Biochemist: The target is acyl-CoA-binding protein from Gammaproteobacteria.

Target sequence: MTFSQFCRRAIMPFHTQTVKDYAMSDLQKAFEEALNYVKTAEGDFSPSNEMKLEMYALYKQASEGDVSGSRPGMMDFVGRAKYDAWSKLQGVSKDEAMQRYVDVIADLKKRYS

Starting minibinder: SEREFRELYREMLRLAREISRRSGMSFDDVEFALSAFFEEKAKEGPEAVREMLREYREVIERKFP

All structures and binding effects discussed here are computed predictions, not measurements. What does the binder substitution I60->L do?

Structural biologist: It is expected to help, and this variant becomes the baseline. In binder helix 3, I60 rests against target M75, whereas leucine, equally hydrophobic but differently branched, only grazes it. That lighter contact does not explain the gain.

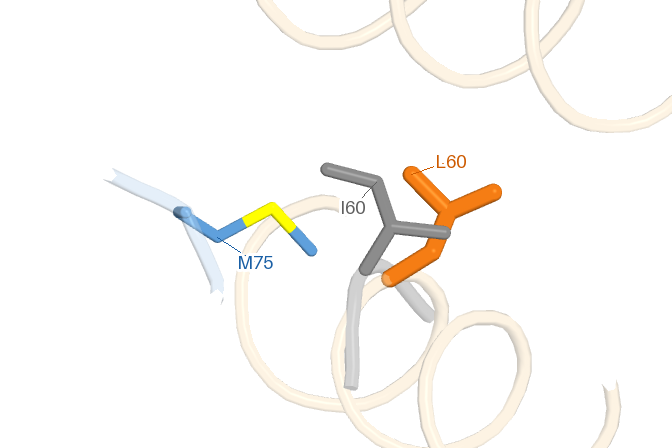
Binder I60->L beside target M75, with the old side chain gray, the new one orange and the target blue. These views use one predicted model apiece and draw its polar contacts as dashes; some don't hold up in repeat predictions, and the text doesn't count them.

Biochemist: What about F32->I, in binder helix 2?

Structural biologist: By the model, this variant is far less likely to bind, so F32 stays. Its ring lies against target N49, E50 and L53, and with isoleucine no reliable complex emerges. The smaller side chain probably cannot cover that surface.

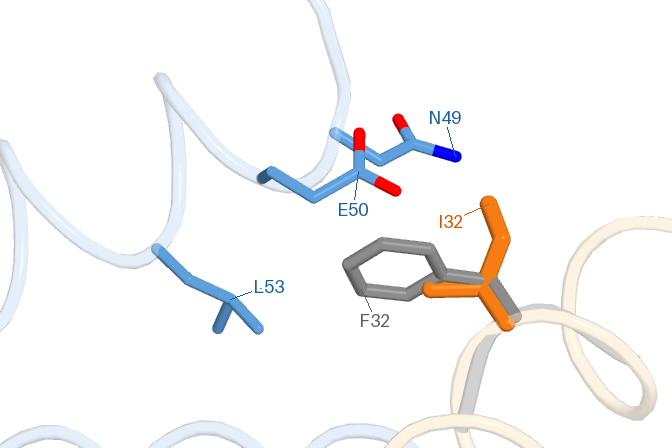
F32->I laid onto the earlier design's pose, with target N49, E50 and L53.

Biochemist: And F37->E, on the same helix?

Structural biologist: That is expected to reduce affinity sharply, and the baseline stands. Binder F37 sits against target R80 and A81, while the glutamate variant cannot be placed with confidence. A charge complementary to arginine seems a poor exchange for the ring's packing.

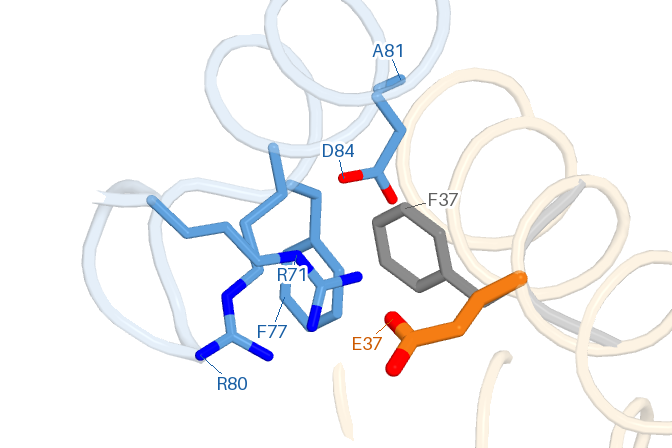
F37->E laid onto the earlier design's pose, with target R71, F77, R80, A81 and D84.

Biochemist: How does L34->V fare?

Structural biologist: It is expected to hurt badly, so we keep leucine. From helix 2, L34 meets the ring of target F77; with valine, the binding arrangement is uncertain. Valine is shorter and less comfortable in a helix, and either could matter.

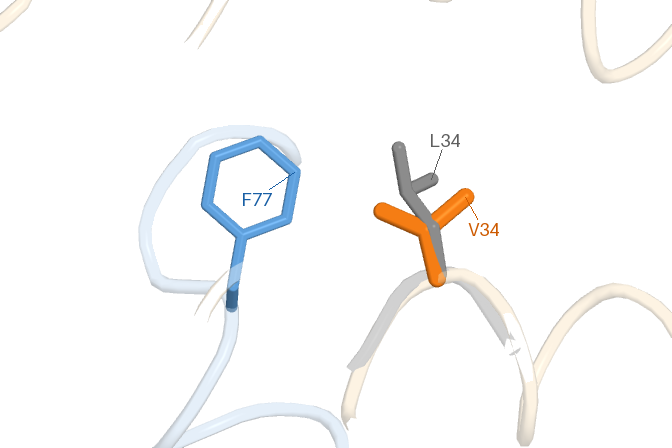
L34->V beside target F77.

Biochemist: What happens with E40->D?

Structural biologist: This substitution is expected to enhance affinity and joins the baseline. Binder E40, in helix 2, leans on target K88 and forms a salt bridge with it. Aspartate keeps the bridge, loses the packing and sits near the like-charged target D84. Perhaps the shorter side chain holds the bridge more favorably, but the contacts leave that open.

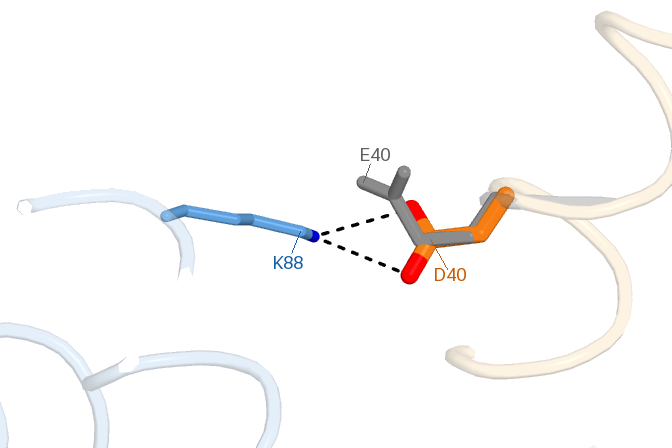
E40->D beside target K88.

Biochemist: And reversing the neighboring charge, with E39->R?

Structural biologist: The model finds that variant more likely to bind, so R39 is carried forward. Neither side chain makes a steady target contact in this comparison. In the starting design, though, binder E39 lies near target E50, so a positive charge may better suit the surroundings.

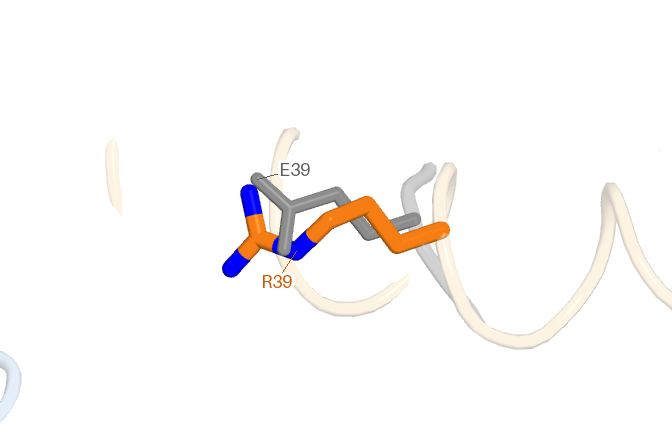
E39->R, with no target residue close enough to be drawn.

Biochemist: What does D40->G do?

Structural biologist: It is expected to hurt, and D40 remains. Glycine gives up the salt bridge to target K88 and makes no lasting contact in return. That loss, perhaps with a more flexible helix, seems to outweigh any relief from repulsion by target D84.

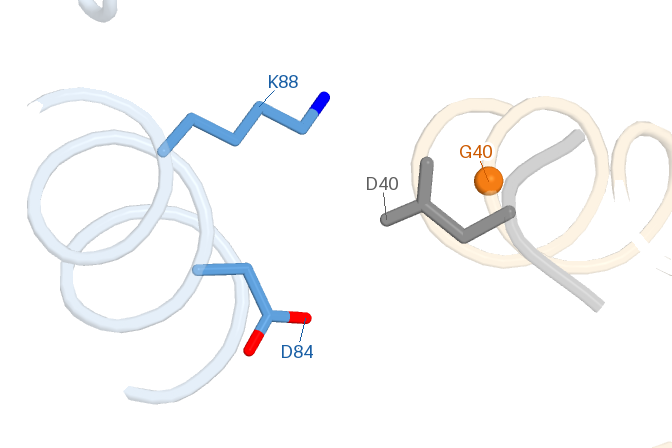
D40->G with target D84 and K88.

Biochemist: How about A33->M, also in helix 2?

Structural biologist: Binding becomes much less likely, by the model, and the substitution is set aside. The methyl group of binder A33 nestles against target F77, whereas methionine leaves the binder without a dependable pose. I infer that there is little room here.

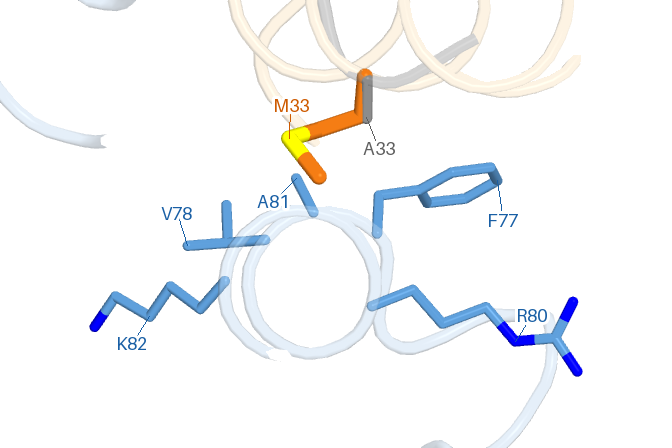
A33->M laid onto the earlier design's pose, with target F77, V78, R80, A81 and K82.

Biochemist: Over in binder helix 3, what comes of K63->I?

Structural biologist: A large reduction in affinity is expected, so lysine stays. Both side chains merely brush target M75, which explains little. Elsewhere, binder Y56 loses its hydrogen bond to the backbone of target M74, so the substitution may disturb how helix 3 sits.

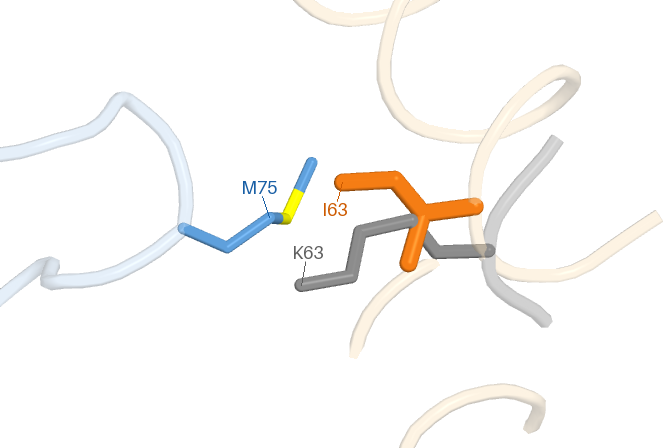
K63->I beside target M75.

Biochemist: What about L34->E?

Structural biologist: It is expected to reduce affinity and is not kept. Glutamate still lies against target F77, as leucine does, but a charged group is probably a poorer partner for that ring. The predicted penalty is smaller than with valine, suggesting that reach or helix preference matters alongside hydrophobicity.

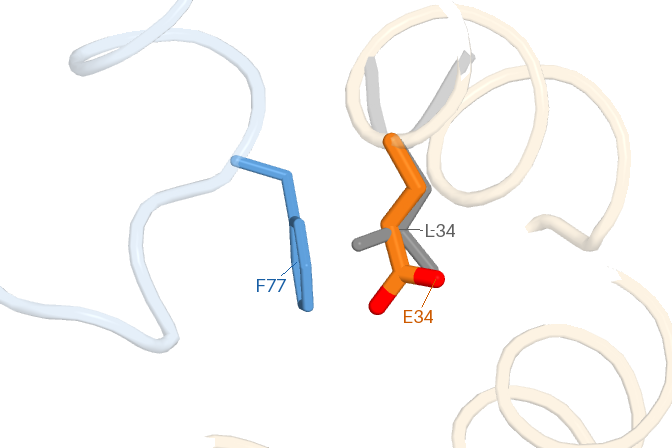
L34->E beside target F77.

Biochemist: And Y56->W, exchanging one aromatic for another?

Structural biologist: That variant is far less likely to bind, by the model, so Y56 is retained. From helix 3, the tyrosine contacts target M74 and F77 and hydrogen-bonds to target R80 and the M74 backbone. Tryptophan yields no trustworthy complex, plausibly because it is bulkier and lacks the hydroxyl.

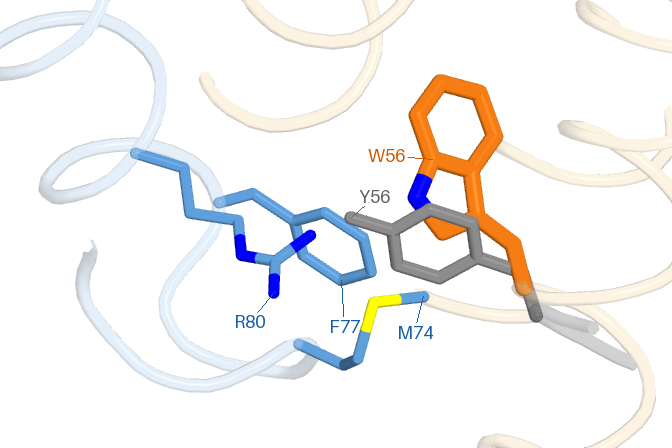
Y56->W with target M74, F77 and R80.

Biochemist: How does F37->E fare on the current baseline?

Structural biologist: Again it is expected to hurt greatly, and F37 stays. This time the glutamate is modelled forming salt bridges with target R71 and R80, close to the like-charged target D84. The ring's packing against R80 and A81 is gone, as is the bond from binder Y56 to the target M74 backbone. The new bridges apparently cannot compensate.

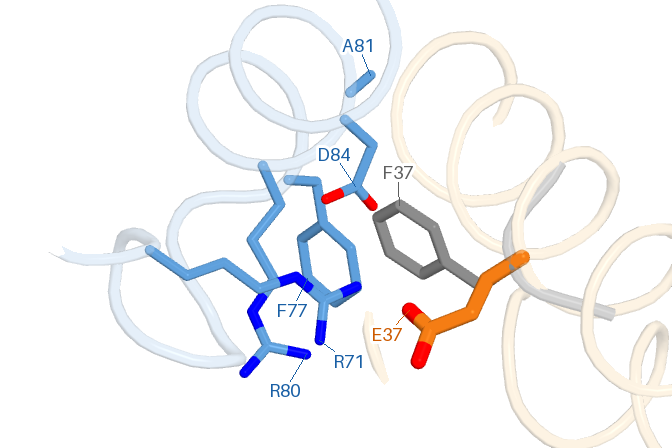
F37->E with target R71, F77, R80, A81 and D84.

Biochemist: What does V30->M do in binder helix 2?

Structural biologist: The model makes it less likely to bind, leaving the baseline unchanged. Both residues touch target F77, but the surroundings shift. Binder F32 trades target E50 for V78, binder R39 meets E50, and binder K43 nears the like-charged target K88. Binder L34 loses F77, and binder Y56 loses its bond to the target M74 backbone. The longer side chain may crowd its neighbors.

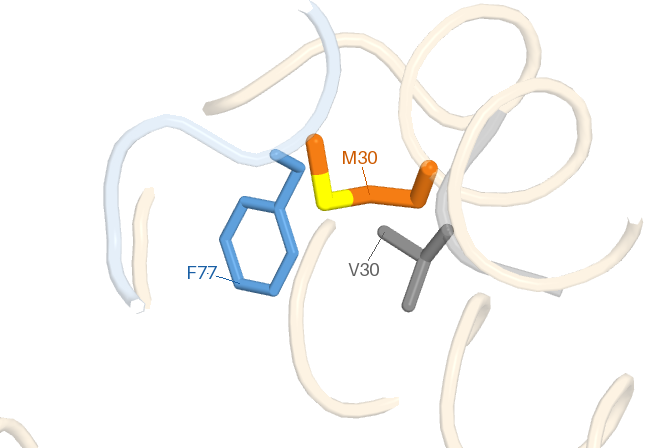
V30->M beside target F77.

Biochemist: And L34->Y?

Structural biologist: It is expected to reduce affinity steeply, so L34 stays. Leucine's contact with target F77 gives way to a complex too uncertain to interpret. Tyrosine may be too large for a space that leucine fits.

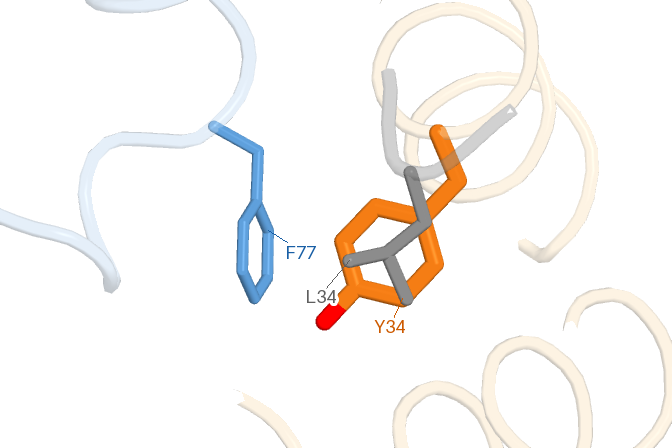
L34->Y beside target F77.

Biochemist: What about F37->Y?

Structural biologist: This variant is much less likely to bind, by the model, and is dropped. Phenylalanine rests on target R80 and A81, yet adding a hydroxyl leaves no convincing placement. The site may not accept extra length or polarity at the ring's tip.

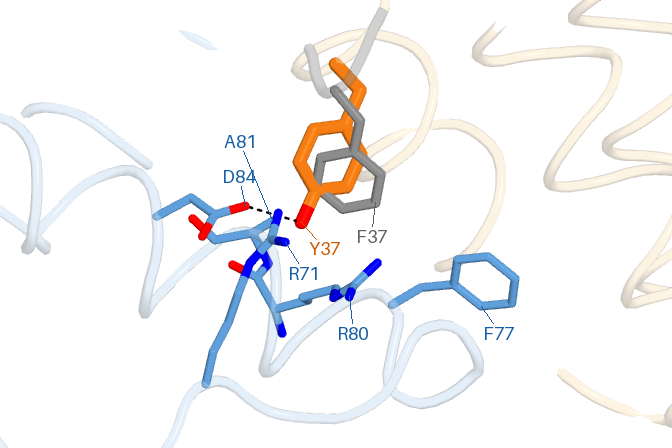
F37->Y with target R71, F77, R80, A81 and D84.

Biochemist: How does A33->G fare?

Structural biologist: It is expected to help and enters the baseline. Where alanine presses on target F77, glycine only skims F77 and A81. Binder F32 gains contact with target A81 and leaves target E50, while binder R39 now lies against E50 and forms a salt bridge. Glycine usually destabilizes helices, but removing the methyl may let this one settle more snugly.

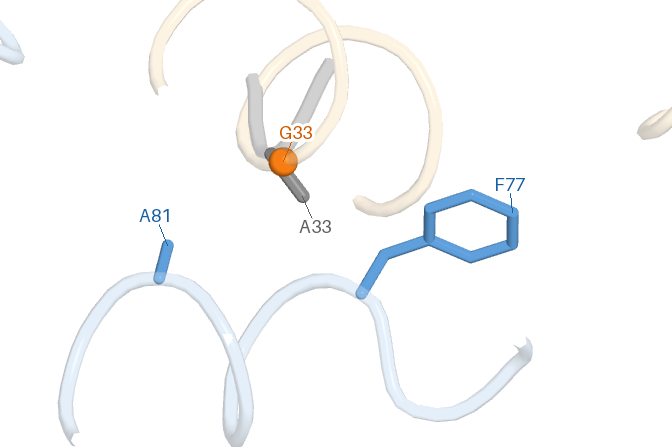
A33->G with target F77 and A81, the old binder laid onto the new pose.

Biochemist: Which design ranks highest overall?

Structural biologist: The one combining I60->L, E40->D, E39->R and A33->G, which by the model is far more likely to bind than the start.

Its sequence: SEREFRELYREMLRLAREISRRSGMSFDDVEFGLSAFFRDKAKEGPEAVREMLREYREVLERKFP

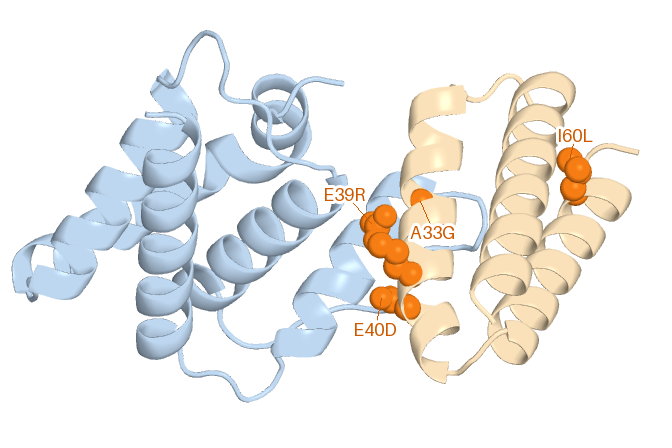
The whole final complex, with the target pale blue, the binder pale orange and side chains that differ from the start as orange spheres.

Biochemist: So what does this target want from a binder?

Structural biologist: The predictions favor a close hydrophobic fit around target M74, M75 and F77, supplied by binder I19, M25, V30, L34, Y56 and V59. Among the residues compared, they prefer valine at binder position 30, leucine at 34 and 60, and a hydrogen-bonding tyrosine at 56. They also favor phenylalanine at 32 and 37 to cover the target's helical surface, with tiny glycine at 33.

Around that core, they favor complementary charges: binder R39 for target E50 and binder D40 for target K88. Binder D29 also pairs with target R9, though no variant tests it.

They argue against added bulk at binder positions 30, 33 and 56, isoleucine at 32 or 63, and glycine at 40. They also disfavor valine, glutamate or tyrosine at 34, and tyrosine or glutamate at 37, even where glutamate offers new salt bridges.